The target is an HPr domain-containing protein from Bacillales: MKEIISTNVLVQNRFTMKKMLEIYQVAKQFEGTTYLYSKHKAVDASNLSKLVSFLLTVKPQTTLKIIVEGNEVQKHLEEIKEMCSNHVSVLRMSEKRLINSAETFQL

The starting binder is a 117-residue nanobody (VHH): QLQLVESGGGLVQAGGSLRLSCTASGSTTGMGWFRQGPGKEREFVAYIIIISGKTGYADSVKGRFTISRDNAKNTLYLQMNSLKSEDTAVYYCAAEPMDPSDNELVWGKGTRVTVSS

Here is the predicted structure of the unmutated complex.
């Protein structure tokens, strides 16, 4: 059974390359997909080249959506949020959890 | 103020090799290479974290390019083997200064690599 969860964060300061590599490693090991989304652009965090190019364009005060699909999505999302805690603030926006029986979801 | 000076670019035949160098004027926490091909956006190539030695590579260069650093010379290298025409670009050295207050990368001026068939 696959689940999807998302959250919005506000970027407080630019990501370092060390952090980008850490996000990549965690996303690569996760049994599922981690998407980052901003301003009509999305990236799969398990693609290092695209992840770095995307995050280099993300300035302070940008809203970034983190979308996780797979198993144990809540655990993975919390791990990403903790890892990024020095760079982002979690917004208290509503999070939607889609029912896994449908293959279609919106980013 | 951190400054980066690249060298080693040039014209090379497909299948050939080049070694790029980048010397930093001060302490860094990480260094890497980016490239910008004709009509393309600047893209990530490779990065090394200085303390841990941990590296990352773009999929397009993995197995062909090797990033390394000589700590004594404060110099970053990119060994490029099995070069393809798609590798034609201006290669930029980038570094994170020891003081992370801005978290912005410092960029070199770039060195041109042209791969001919």
């Amino acid at each position: 059974m696959k689940e999807i969860i998302s959250t919005n964060v506000l970027v407080q300061n630019r990501f370092t390359m060390k952090k980008m590599l850490e996000i990549y490693q965690v996303a690569k090991q996760f049994e599922g997909t981690t998407y980052l989304y901003s301003k009509h652009k999305a990236v799969d965090a398990s693609n290092l080249s695209k992840l770095v190019s995307f995050l280099l364009t993300v300035k302070p005060q940008t809203t970034l959506k983190i979308i996780v699909e797979g198993n144990e999505v809540q655990k993975h999302l919390e791990e990403i949020k903790e890892m990024c805690s020095n760079h982002v603030s979690v917004l208290r926006m509503s999070e939607k959890r889609l029912i896994n029986s449908a293959e279609t979801f919106q980013l | 103020q951190l400054q980066l000076v690249e060298s080693g670019g040039g014209l090379v035949q497909a299948g050939g090799s080049l070694r790029l160098s980048c010397t930093a004027s001060g302490s860094t926490t990480g260094m890497g290479w980016f490239r910008q091909g004709p009509g393309k956006e600047r893209e990530f190539v490779a990065y090394i974290i200085i303390i841990s030695g941990k590296t990352g590579y773009a999929d397009s260069v993995k197995g062909r390019f090797t990033i390394s650093r000589d700590n004594a010379k404060n110099t970053l290298y990119l060994q490029m083997n099995s070069l393809k025409s798609e590798d034609t670009a201006v290669y930029y050295c980038a570094a994170e200064p020891m003081d992370p207050s801005d978290n912005e990368l410092v960029w070199g001026k770039g060195t041109r690599v042209t791969v001919s068939s």

The site is a mostly helical patch of the target, with hydrophobic M17, L21, L48, V52 and L56 alongside K18, Y24, S49, S53 and the loop residues R14 and T16. Binder F34, F44, Y47, I49 and L105 cover the hydrophobic part, while binder E96 and N103 hydrogen-bond to the target backbone. Numbering is sequential along each chain, not an antibody scheme. All structures and binding effects here are computed, not measured.

## Step 1: G56Y, N103G, L105Y

The way I see it, G56Y with N103G and L105Y is a predicted loss for binding. Y56 reaches target L21, and Y105 hydrogen-bonds to the backbone of target F15 and M17. However, G103 gives up a bond to the target R14 backbone, and binder I49 comes off target K18 and L21. The starting sequence remains the template, meaning the best design so far.

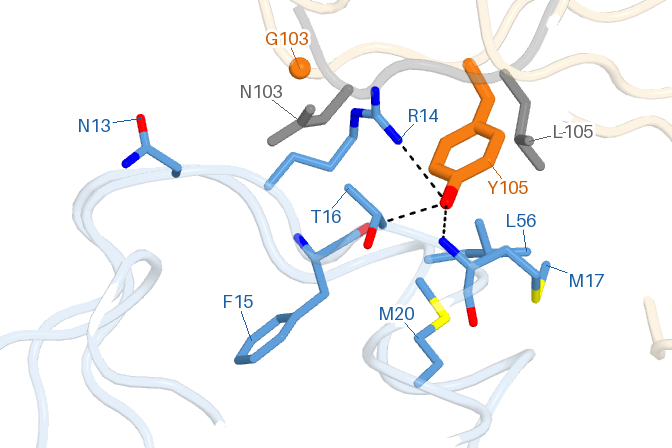
L105Y and N103G near target R14, F15, M17 and L56, with old side chains gray, new ones orange and target residues blue. The close-ups each come from a single predicted structure, whose polar contacts are dashed; the text goes by what most predictions agree on, which may be fewer bonds.

## Step 2: G56Y

Scoring G56Y alone suggests better binding to the target. Glycine only grazes target L21 and L48, whereas tyrosine rests against L21 and Q25, probably covering helix surface that glycine leaves open. Binder Y47 takes over from I49 on target L21, and binder R42 gains a backbone hydrogen bond with target S53. G56Y goes into the template.

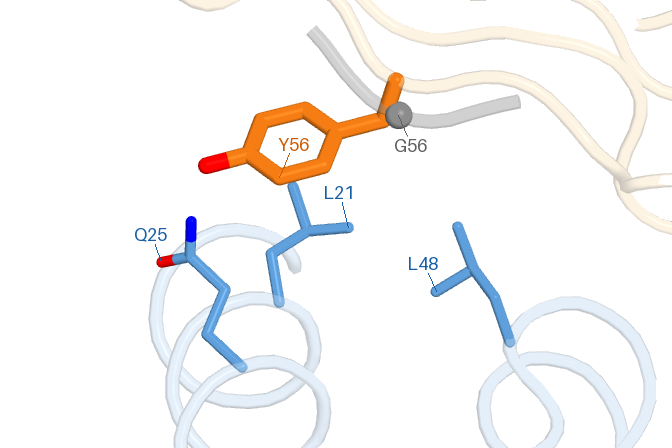
G56Y beside target L21, Q25 and L48.

## Step 3: Y47R, L105N

The Y47R/L105N variant, set against the template, is predicted to be a much weaker binder. In the template, Y47 lies on target M17 and L21, and L105 on target M17 and L56. The variant has no reliable placement to inspect, but a charge and an amide seem poor partners for that greasy surface.

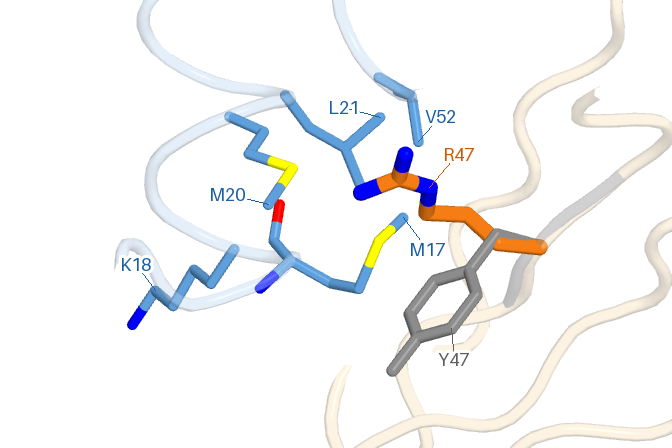
Y47R laid onto the template's pose, near target M17, K18 and L21.

## Step 4: N103L, L105D

Variant N103L/L105D behaves as a compromised binder in the prediction. Leucine cannot keep the asparagine's hydrogen bond to the target R14 backbone. D105 leaves target L56 and bonds to the backbone of target M17, while binder E96 loses its own bond there, so the two carboxylates may be competing.

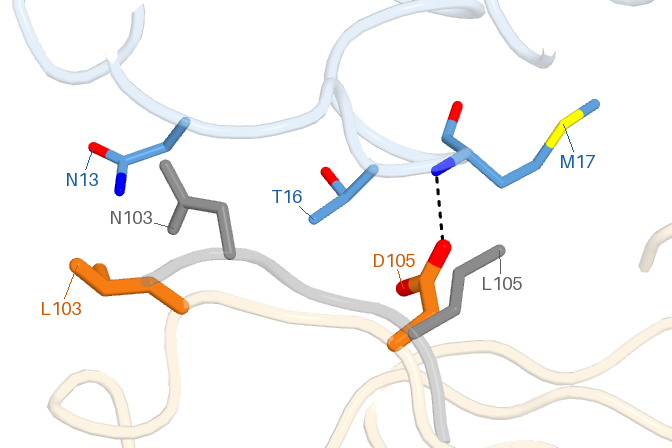
N103L and L105D near target N13, T16 and M17, with the old binder laid onto the new pose.

## Step 5: Y56V, N103T

As I read it, Y56V with N103T is a large predicted loss. It removes the ring lying on target L21 and Q25 together with the amide bonded to target R14, and no dependable complex emerges. Two short, branched side chains may lack the reach, though I can't divide the blame.

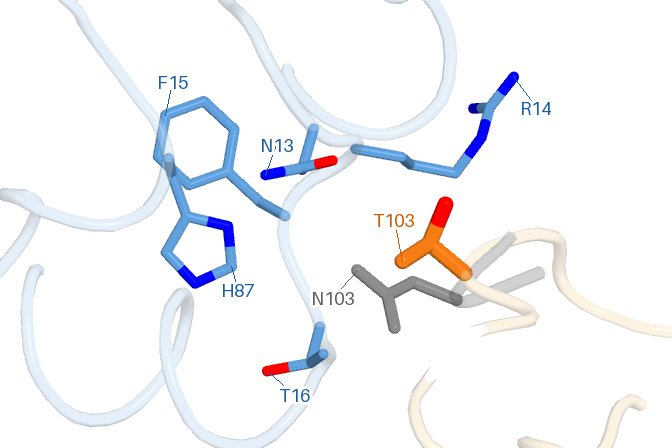
N103T beside target R14, F15 and T16.

## Step 6: I49W, D102W, E104W

Scoring I49W, D102W and E104W together suggests far poorer binding. W49 actually touches more than the isoleucine does, meeting target M17, K18 and L21. W102 finds no lasting partner, and binder N103 loses its bond to target R14. W104 stays against that arginine but lacks the glutamate's complementary charge. My guess is that the extra bulk and lost charges unsettle the binder loop.

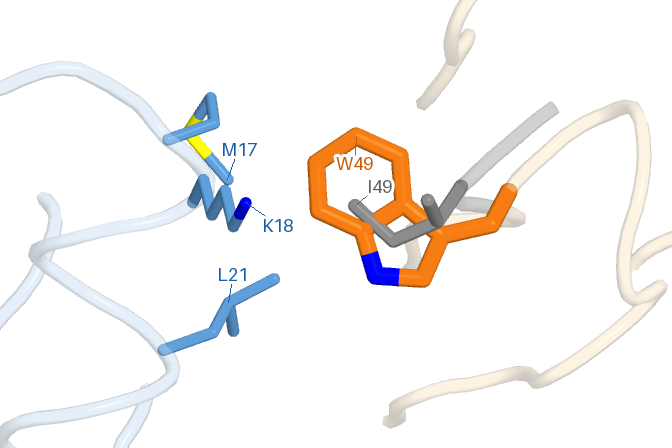
I49W beside target M17, K18 and L21.

## Step 7: T55I, N103G, L105Y

Set against the template, the T55I/N103G/L105Y variant is a weaker predicted binder. Position 55 stays clear of the target, and G103 lets go of target R14 and T16. Y105 keeps the leucine's partners and bonds to the target F15 backbone, but binder F44 loses target M17. As in step 1, new hydrogen bonding from Y105 doesn't rescue the combination.

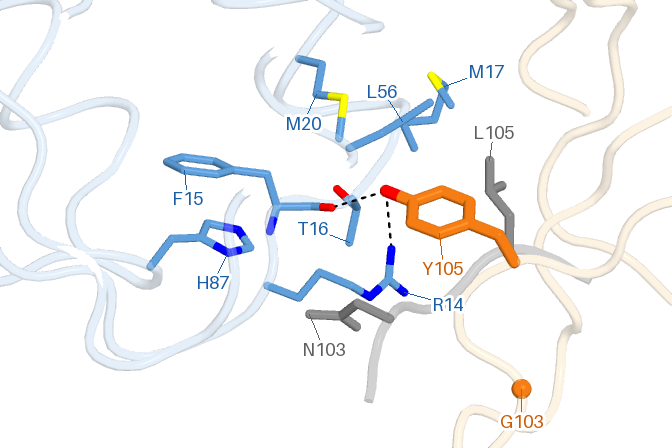
L105Y and N103G near target R14, F15, M17 and L56.

## Step 8: S101L, N103G, L105D

Variant S101L/N103G/L105D is modelled as a badly compromised binder, with no trustworthy docking arrangement. S101 has no regular target contact to lose. I therefore suspect the combined removal of N103 from target R14 and T16, and of L105 from target M17 and L56.

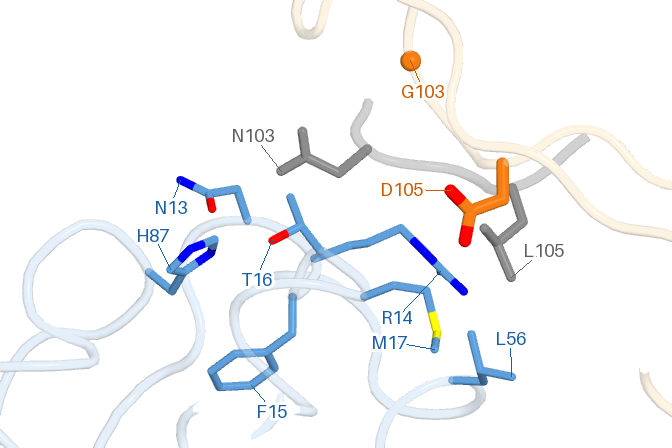
N103G and L105D laid onto the template's pose, near target R14, T16, M17 and L56.

## Step 9: I51S, K54T

The way I see it, I51S with K54T is a predicted gain. Position 51 has no consistent target contact before or after, and T54 merely drops the lysine's faint touch on target Q25. The contacts don't explain this one. Both mutations join G56Y in the template.

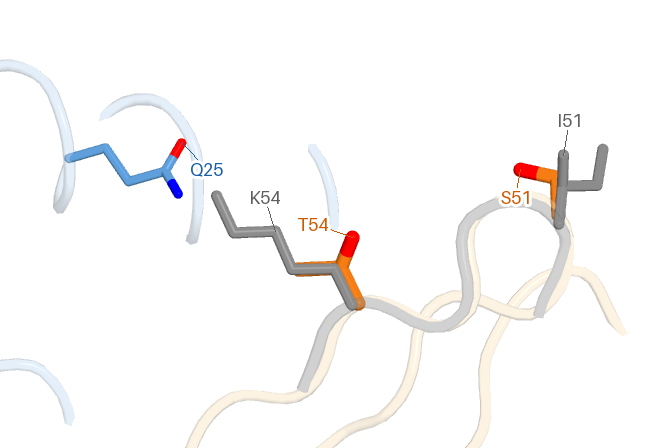
K54T and I51S, shown with target Q25.

## Step 10: Y47A, Y56F, L105D

Scoring Y47A, Y56F and L105D suggests essentially unchanged binding. A47 keeps target M17 but loses L21. F56 has no hydroxyl for the tyrosine's hydrogen bond to target Q25, yet its ring spreads onto target Y24 and L48. D105 again trades target L56 for the M17 backbone, and this time binder E96 gains a bond to target T16. The gains and losses plausibly cancel, and the template stays put.

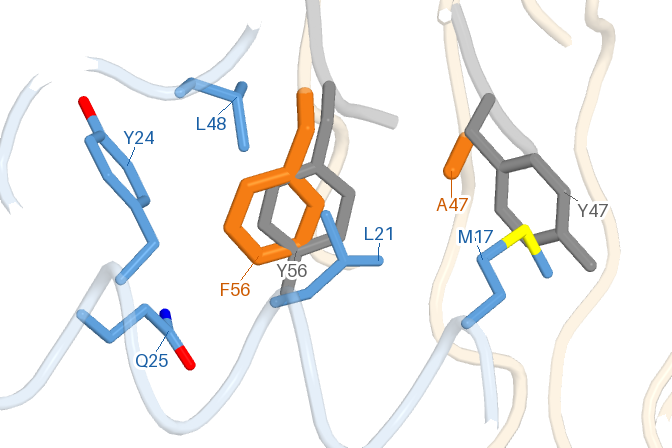
Y56F and Y47A near target M17, L21, Y24, Q25 and L48.

## Step 11: I49L, Y56W, L105T

The I49L/Y56W/L105T variant is expected to bind far more weakly than the template. L49 picks up target K18, but W56 keeps only target L21 and T105 only target M17. Binder F44 also slips off target M17, and binder N103 loosens against target R14 and T16. This looks like a poorer fit across much of the site.

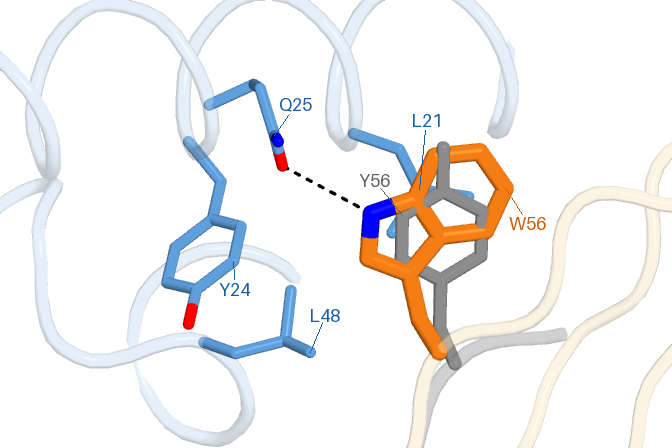
Y56W beside target L21, Y24, Q25 and L48.

## Step 12: T55I, Y56G, N103G

Variant T55I/Y56G/N103G behaves as an improved binder in the prediction. That is surprising, since I55 makes no stable contact, G56 surrenders the tyrosine's hold on target L21 and Q25, and G103 releases target R14 and T16. In return, binder I49 settles onto target M17 and L21. Removing both side chains may let the hydrophobic face seat better, although no single mutation can take the credit. All three carry forward, undoing G56Y.

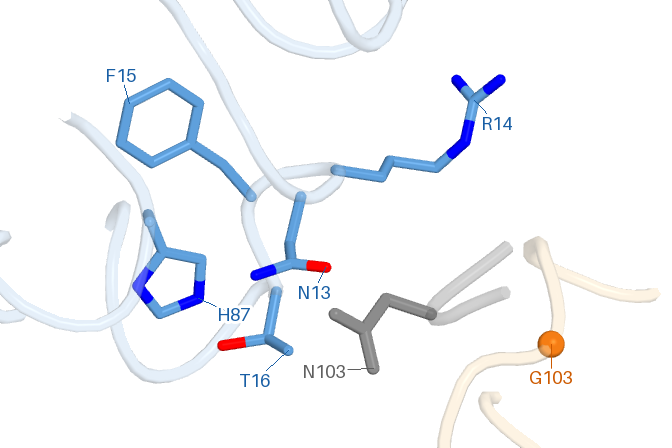
N103G beside target R14, F15 and T16.

## Step 13: I49S, T54R, E96R

To my eye, I49S with T54R and E96R is a heavy predicted loss. In the template, I49 covers target M17, K18 and L21, T54 just brushes L21, and E96 bonds to the M17 backbone. The variant's position is uncertain, but serine offers little hydrophobic surface, and R96 reverses a charge close to target K18.

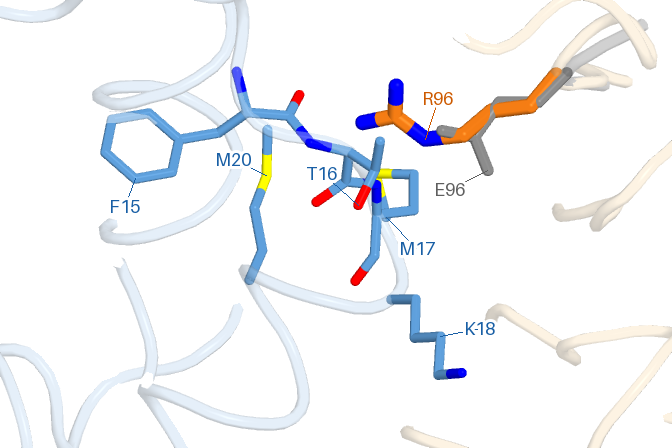
E96R laid onto the template's pose, near target T16, M17 and K18.

## Step 14: Y47V, T54D, E96I

Scoring Y47V, T54D and E96I suggests much poorer binding, with no credible bound geometry. Valine removes the ring lying on target M17, D54 adds a charge near target L21, and the I96 side chain cannot hydrogen-bond to the target backbone. Since step 10 tolerates alanine at 47, I lean toward E96I as the main cause.

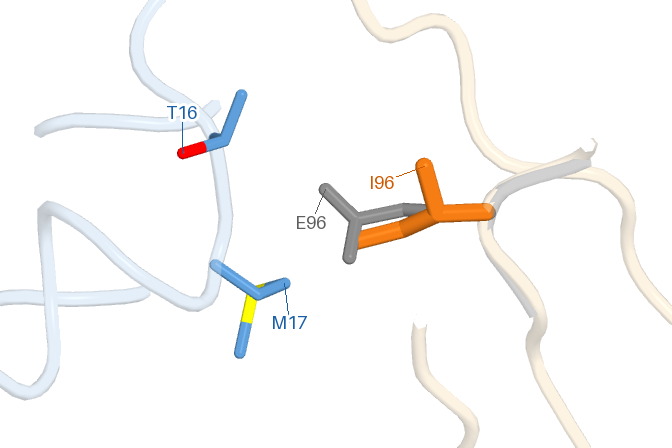
E96I laid onto the template's pose, beside target T16 and M17.

## Step 15: E96M, L105F

The E96M/L105F variant, set against the template, is computed to be a far weaker binder and cannot be placed with any certainty. Methionine has roughly glutamate's length but no carboxylate to offer the target M17 backbone. Phenylalanine may also be too bulky where L105 meets target L56.

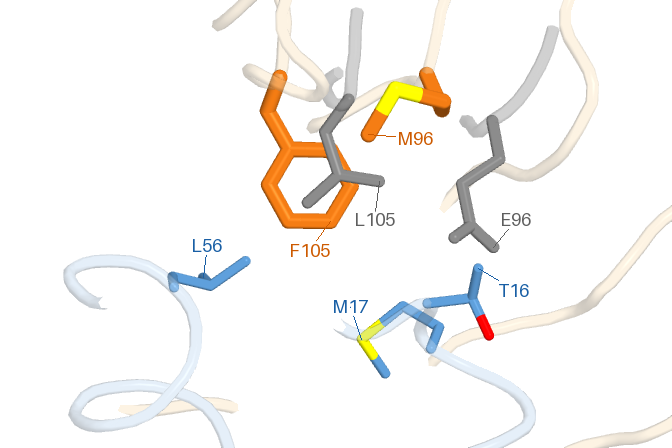
L105F and E96M near target T16, M17 and L56.

## Step 16: T54H, E96W, E104W

Variant T54H/E96W/E104W is modelled as a severely compromised binder, again without a settled binding mode. T54 only skims target L21, so the likelier cost lies with the glutamates: E96 on the target M17 backbone and E104 against target R14. Bulky, neutral indoles are poor substitutes for either.

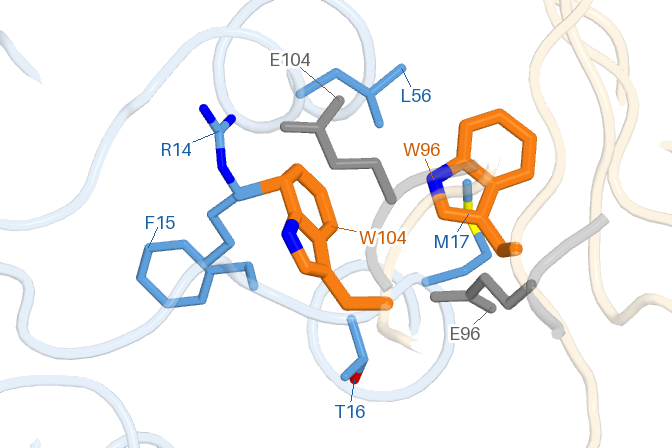
E96W and E104W near target R14, T16 and M17.

The best design overall is the step 12 template: QLQLVESGGGLVQAGGSLRLSCTASGSTTGMGWFRQGPGKEREFVAYIIISSGTIGYADSVKGRFTISRDNAKNTLYLQMNSLKSEDTAVYYCAAEPMDPSDGELVWGKGTRVTVSS

It differs from the start by I51S, K54T, T55I and N103G, and is predicted to bind far better, with a confidently modelled interface. None of the four is a main contact, so their benefit is presumably indirect.

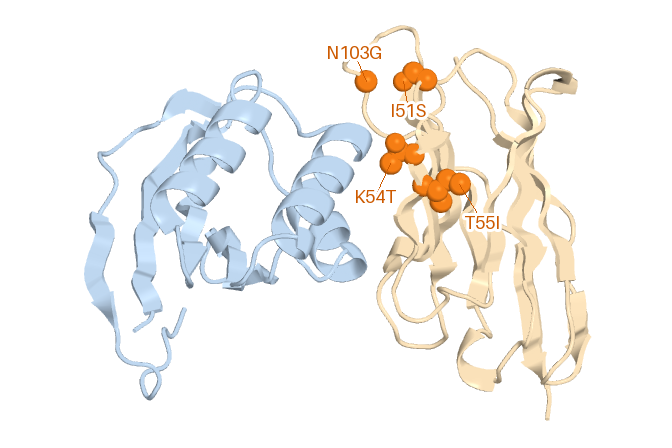
The final complex, with the target pale blue, the binder pale orange and the side chains that differ from the start as orange spheres.

For this target, the predictions favor a hydrophobic binder face supported by two glutamates. Aromatic F34 covers target V52 and L56, and F44 covers target M17, L48, S49 and V52, though neither is tested by mutation. Binder Y47 sits on target M17, aliphatic I49 on target M17, K18 and L21, and L105 on target L56. Binder E96 supplies the hydrogen bond to the target M17 backbone, and E104 lies against target R14.

The predictions argue most strongly against replacing binder E96, I49 or E104, since every variant that does so falls far behind, always with other mutations alongside. Leucine is also the safest choice at 105, where variants with a replacement at best break even. Positions 56 and 103 depend on context: tyrosine at 56 helps alone, yet the best design has glycine at both. I would avoid adding bulk or hydrogen bonds at the expense of the existing fit around target M17, L21 and L56.